Our target is a DUF2188 domain-containing protein from Rhodanobacteraceae: MTHRKIGYFDVEGSCYVAKPGRWRGKYTISEDGEELAEKLCTTLHENEEDACAEGLTLGVTAARKLMKEREGFDPGEHE

Our starting binder is a nanobody: EVQLVESGGGLVQPGGSLRLSCAASGFTFRKHLMSWVRQAPGKGLEWIGRIAVNGNTIYNPSLKSLVTISRDNSKNTLYLQMNSLRAEDTATYYCATARYSLSSDKWTTYWGQGTTVTVSS

Predicted structure:
């Protein structure tokens, strides 16, 4: 579960060893093969799976916001 | 610097038509959804509609038959066509765009200064 497509954005979730025994998640977002962003997650995890899952989850959330920026606010949505 | 500048407002008689323009600069216009909003004197903001990057439009249901939003990406310009205008359409009309920052995880809404439409005999 390291890749998702959200509209026309590609999201890659990954992770790396930040310290011995601690993993940090990361995501990248691309459009048409060009990288738009790379961001490190702030939470450290005790295992690789949780760190990679956080990376992908945050990336998907950000890509949905980018789709909203491009293609729509819901009428009546309030911030 | 993001700038939105509305124009085309003025005095119009009931039943008349008017086209407003919004000139955009300081960002990649073609990659952003654009909205129109109005505020009648003494009232709150009323959303008119929006046009997405793919060209799809959504309108406030109460205004849908009266307005048309279009854009010309080659001119960085957003348009609002209004027909069959009534006194209650008297308002300041604003264009707006919301931008999302990946680095800060924040939304910012940019507004123009507005253009005033007065519908009166």
């Amino acid at each position: 579960m390291t890749h998702r497509k959200i509209g026309y954005f590609d999201v890659e979730g990954s992770c790396y060893v930040a310290k011995p025994g601690r993993w940090r998640g990361k995501y990248t977002i691309s459009e048409d093969g060009e990288e738009l962003a790379e961001k490190l997650c702030t939470t450290l995890h005790e295992n690789e799976e949780d760190a990679c899952a956080e990376g992908l989850t945050l990336g998907v959330t950000a890509a949905r916001k980018l789709m909203k920026e491009r293609e729509g606010f819901d009428p009546g949505e309030h911030e | 610097e993001v700038q939105l500048v509305e124009s085309g407002g003025g005095l119009v008689q009931p039943g008349g038509s008017l086209r407003l323009s919004c000139a955009a600069s300081g960002f990649t216009f073609r990659k952003h959804l654009m909205s129109w909003v109005r505020q009648a004197p003494g009232k709150g903001l009323e959303w008119i509609g929006r046009i997405a990057v793919n060209g799809n439009t959504i309108y406030n249901p109460s205004l849908k038959s009266l307005v048309t939003i279009s854009r010309d990406n080659s001119k960085n310009t957003l348009y609002l066509q209004m027909n069959s205008l009534r006194a209650e359409d008297t308002a300041t009309y604003y264009c707006a765009t919301a931008r999302y920052s990946l680095s800060s995880d924040k939304w910012t809404t940019y507004w123009g200064q507005g253009t005033t439409v007065t519908v009166s005999s």

None of these binders has been made or tested, so all structures and outcomes are computed. Numbering runs sequentially along each chain, without an antibody scheme.

The site centers on a charge-rich target helix, from A62 to E71, beside strand residues A37 and K39. The binder's CDR1 and CDR2 loops meet the end of that helix, while CDR3 lies along it and reaches the strand. Each step swaps binder residues in the best design so far, which we call the reference.

## Step 1: K31→R/W107→F

We begin with K31, which sits against target R70 despite their like charges, and W107, which rests on target K65, K68 and E69. Basically, K31→R/W107→F pushes predicted binding downward. No reliable pose emerges, and we cannot separate the swaps. We keep the starting design.

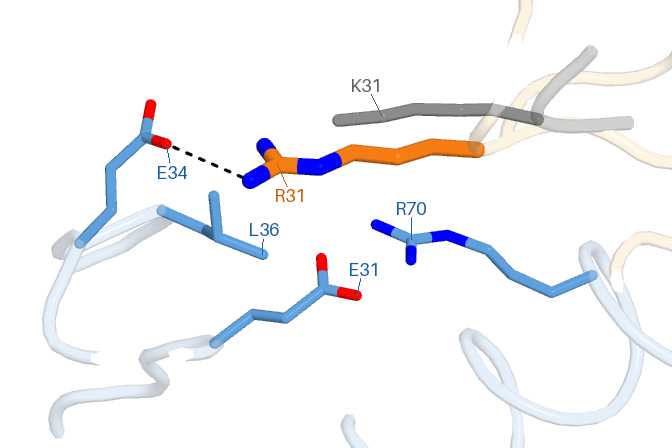
K31→R near target E31 and R70, with the old side chain gray, the new one orange and target residues blue. Here and below, any dashes link polar atoms that lie close in one sampled model; the description keeps to bonds found in a majority of the models.

## Step 2: L102→D

Now look at L102, nestled against target A37 and L66. There is reason to expect that L102→D makes binding weaker. The new contacts are uncertain, but a charge probably suits this nonpolar patch poorly. Leucine stays.

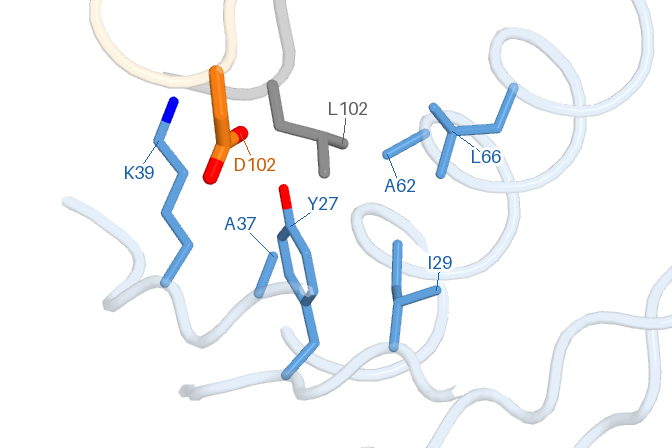
L102→D overlaid on the reference pose, near target A37 and L66.

## Step 3: Y100→A/W107→Y

Y100 lies on target K65 and L66, with a backbone hydrogen bond to E69, and W107 covers the same helix. With Y100→A/W107→Y, the binder likely ranks below the reference. Its placement is unresolved, though lost aromatic surface is a plausible cost. We keep neither swap.

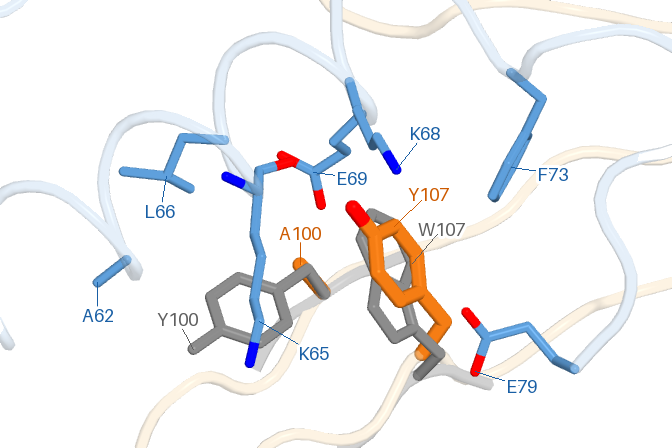
Y100→A/W107→Y overlaid on the reference pose, along target K65, L66, K68 and E69.

## Step 4: K31→Y/L33→K/W107→Y

Here L33 changes along with two familiar helix contacts. It touches target E71 and pairs its backbone with that of E69. Versus the reference, K31→Y/L33→K/W107→Y is predicted to bind worse. We have no dependable contacts to explain why, and the reference stands.

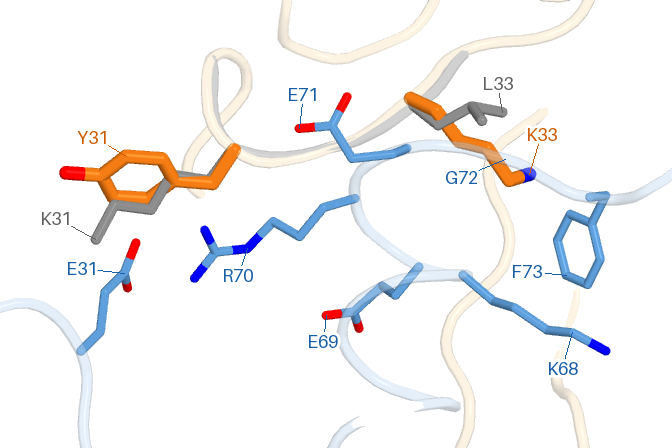
K31→Y/L33→K overlaid on the reference pose, near target E69, R70 and E71.

## Step 5: V53→Y

Over in CDR2, V53 touches target R70 and E71, with backbone hydrogen bonds to both. Basically, V53→Y lowers modelled binding. The pose is unclear, but a large ring may crowd backbones that need to sit close together. Valine stays.

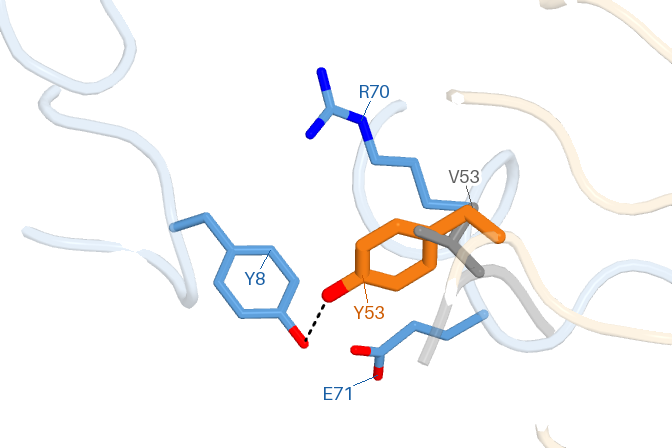
V53→Y beside target Y8, R70 and E71.

## Step 6: K31→R/V53→I/L102→I

These swaps each preserve chemical character. K31 and V53 both meet target R70, while L102 meets target A37 and L66. We have reason to expect weaker binding from K31→R/V53→I/L102→I. Without a trustworthy pose or separate swaps, the cause remains open, and we carry nothing forward.

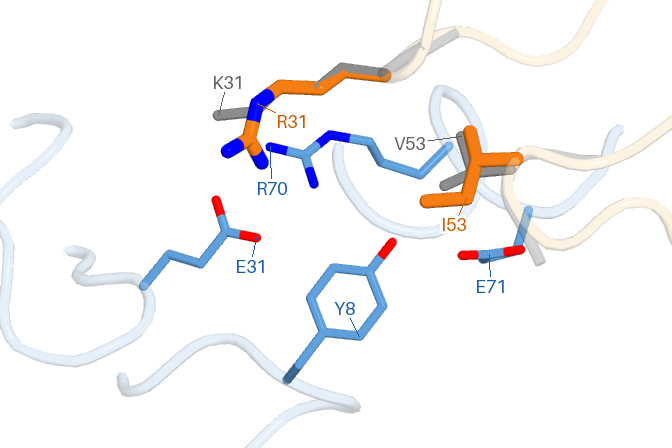
K31→R/V53→I overlaid on the reference pose, near target E31, R70 and E71.

## Step 7: W107→E

What about an acid in place of W107, which lies across target K65, K68 and E69? With W107→E, the binder likely falls below the reference. We cannot place the glutamate reliably, but perhaps these long side chains favor a broad ring to lean on over a charge partner for the lysines. Tryptophan stays.

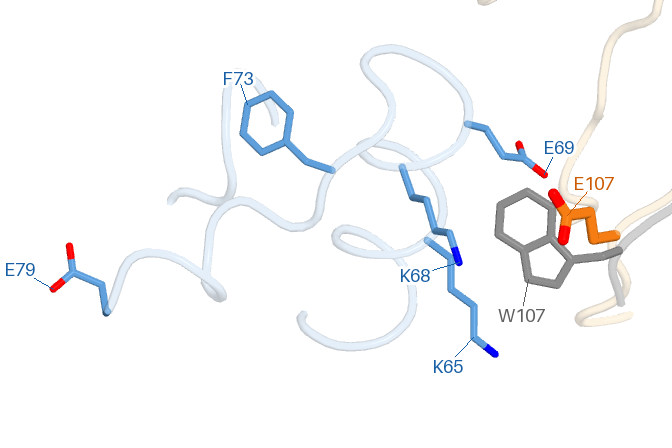
W107→E beside target K65, K68 and E69.

## Step 8: H32→D/S103→M/W107→Y

H32, like W107, touches target E69, and S103 makes a backbone hydrogen bond with target K39. Against the reference, H32→D/S103→M/W107→Y is computed to bind worse, so we set it aside. No clear arrangement emerges. Aspartate might repel target E69, although either other swap could be responsible.

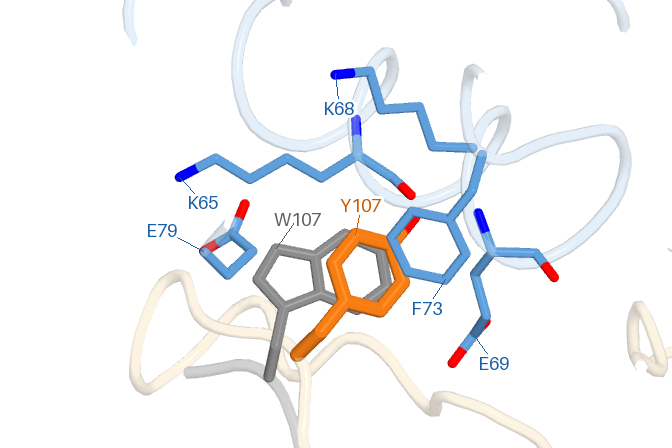
W107→Y overlaid on the reference pose, near target K65, K68 and E69.

## Step 9: H32→I

Now H32 changes alone, trading its ring against target E69 for a branched hydrocarbon. Basically, H32→I pushes predicted binding sharply upward, and this becomes the reference.

I32 still touches target E69, and binder R99 gains a salt bridge to that same glutamate. Isoleucine may help arrange the loops so these charges meet. Notice that a swap's new interaction can appear at another residue.

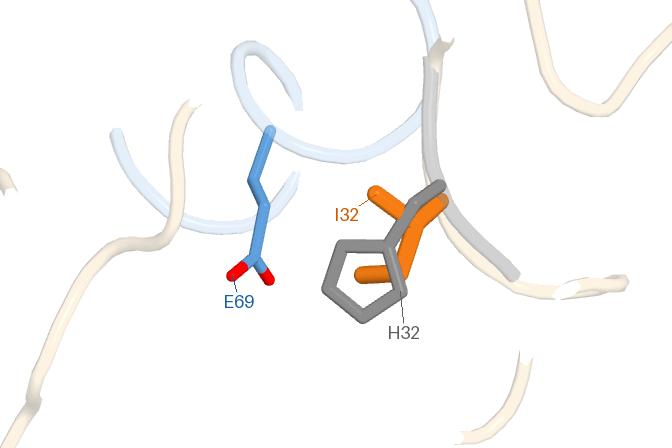
H32→I beside target E69.

## Step 10: L33→E/V53→A/R99→V

L33 and V53 hold the target's E69 to E71 stretch, and R99 supplies that salt bridge. There is reason to expect that L33→E/V53→A/R99→V makes binding far weaker. The pose is uncertain, but valine cannot form the bridge, and glutamate may repel target E71. The reference holds.

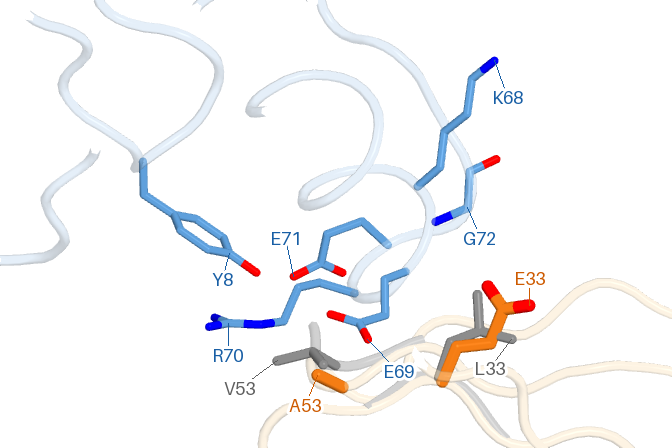
L33→E/V53→A overlaid on the reference pose, near target E69, R70 and E71.

## Step 11: Y100→E/D105→E

Y100 now rests on target K65, L66 and E69, while D105 forms a salt bridge with that lysine. With Y100→E/D105→E, the binder likely ranks far below the reference, and we keep neither swap. Lacking a firm pose, we can only suspect the missing ring, the longer acid at 105, or both.

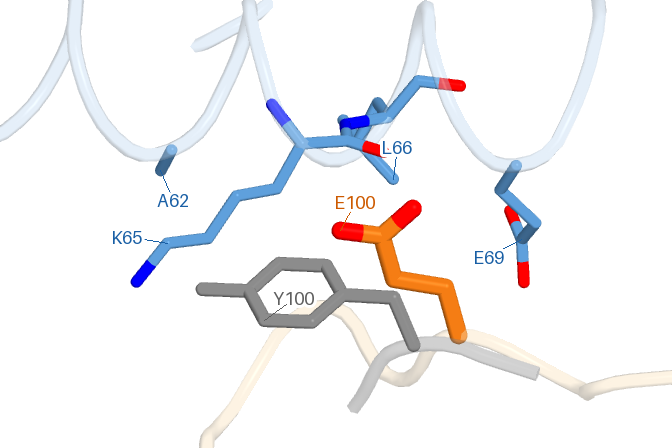
Y100→E overlaid on the reference pose, near target K65, L66 and E69.

## Step 12: L33→E/L102→I

Next come two leucines, L33 against target R70 and E71, and L102 against target A37 and L66. Versus the reference, L33→E/L102→I is predicted to bind much worse, and we drop it. The contacts are unresolved. Both variants carrying L33→E fare badly, which casts suspicion on that acid without isolating it.

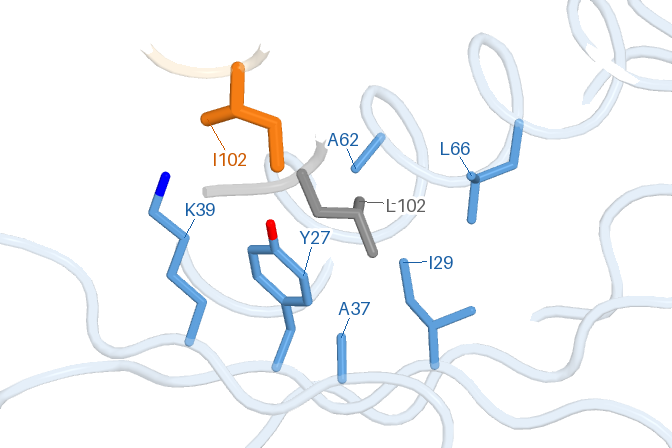
L102→I overlaid on the reference pose, near target Y27, A37 and L66.

## Step 13: R50→H/V53→N/L102→I

R50 hydrogen-bonds to the backbone of target E71, V53 meets target R70 and E71, and L102 occupies its nonpolar patch. Basically, R50→H/V53→N/L102→I raises computed binding, and all three swaps enter the reference.

H50 has no lasting target contact. N53 keeps the backbone pairing with target R70 and adds a hydrogen bond to target Y8. I102 extends its packing to target Y27 and K39, with a backbone hydrogen bond to the latter, and binder R99 settles against target E69. Meanwhile, binder K31 and N54 lose their hydrogen bonds to the helix. The broader packing may outweigh those losses, but no single swap earns the credit.

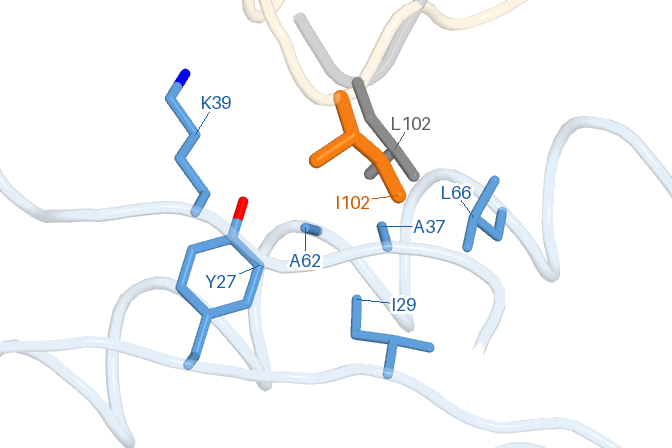
L102→I among target Y27, A37, K39 and L66.

## Step 14: Y100→D

In this reference, Y100 spans target A62, K65 and L66. We have reason to expect that Y100→D makes binding much weaker. There is no convincing pose, but a short, charged side chain probably cannot cover the nonpolar surface beneath the ring. Tyrosine stays.

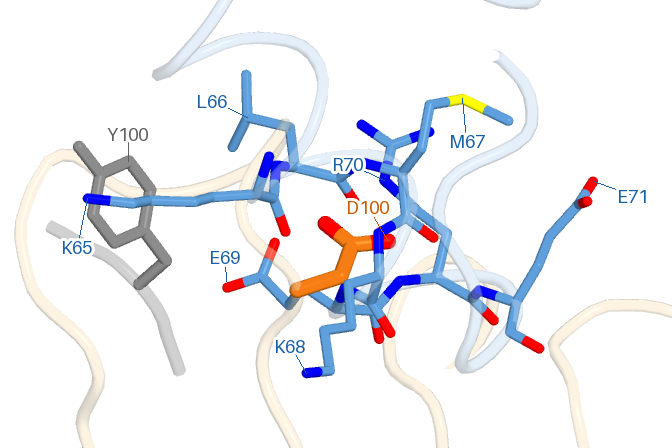
Y100→D overlaid on the reference pose, near target K65, L66 and E69.

## Step 15: N53→A/A98→N

N53 bonds to target Y8 and R70, while A98 only grazes target E69. With N53→A/A98→N, the binder likely ranks above the reference, and takes its place.

A53 gives up target Y8, keeps the pairing with R70 and adds a backbone hydrogen bond to E71. Binder N54 again touches and hydrogen-bonds to that glutamate, while N98 remains marginal. A smaller residue at 53 may let CDR2 seat better, though the two swaps are not separated.

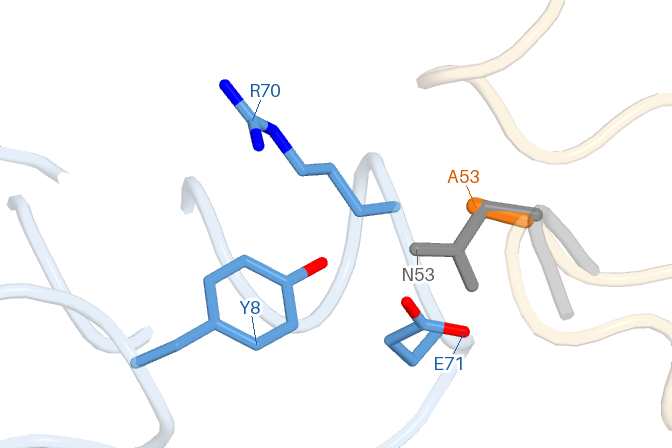
N53→A beside target Y8, R70 and E71.

## Step 16: Y100→D

We return to Y100, which still covers target A62, K65 and L66. Versus the updated reference, Y100→D is expected to bind far worse, so tyrosine remains. Again the placement is uncertain, and the repeat suggests that the added CDR2 contacts cannot make up for this ring.

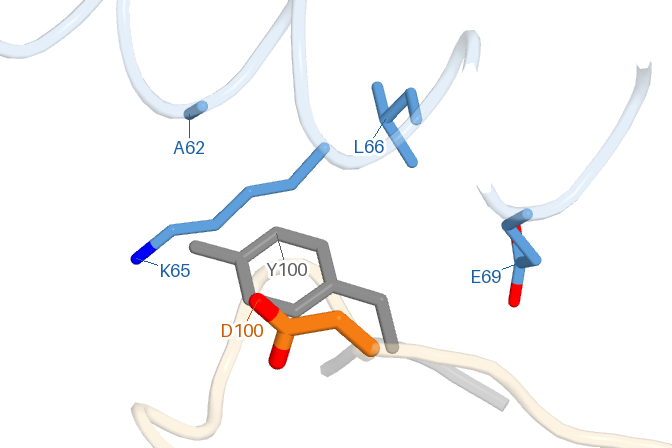
Y100→D overlaid on the reference pose, near target A62, K65 and L66.

## The design and its target

The best design comes from step 15. It carries H32→I/R50→H/V53→A/A98→N/L102→I and has a confidently modelled interface, with predicted binding far better than the start.

Here is its sequence: EVQLVESGGGLVQPGGSLRLSCAASGFTFRKILMSWVRQAPGKGLEWIGHIAANGNTIYNPSLKSLVTISRDNSKNTLYLQMNSLRAEDTATYYCATNRYSISSDKWTTYWGQGTTVTVSS

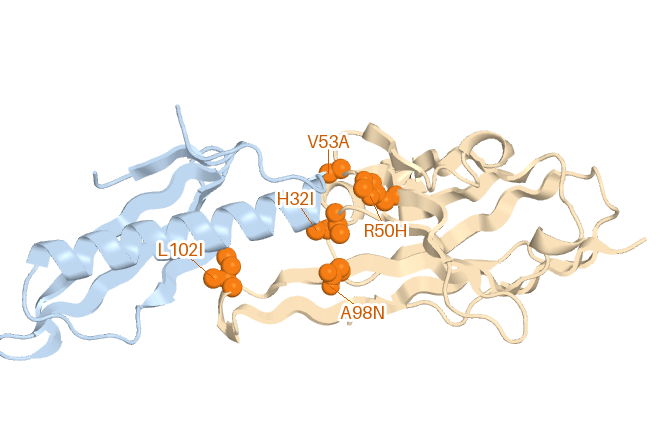
The final complex, with the target pale blue, the binder pale orange and side chains that differ from the start as orange spheres.

So what does this target want? The predictions favor aromatic cover for its helix, from binder Y100 and W107, alongside salt bridges from binder R99 to target E69 and binder D105 to target K65. They strongly favor isoleucine over histidine at binder position 32, the one gain tied to a single swap.

At the helix end, they favor close backbone pairing through binder L33 and a compact residue at 53, with N54 bonding to target E71. At binder position 102, they favor a branched nonpolar side chain against target Y27, A37 and L66. The contributions of binder H50 and N98 remain unknown.

Finally, the predictions argue against acids at binder positions 100, 102 and 107, against a bulky ring at 53 and, less certainly, against a charge at 33. Even on a helix this rich in charge, they favor keeping the nonpolar contacts intact.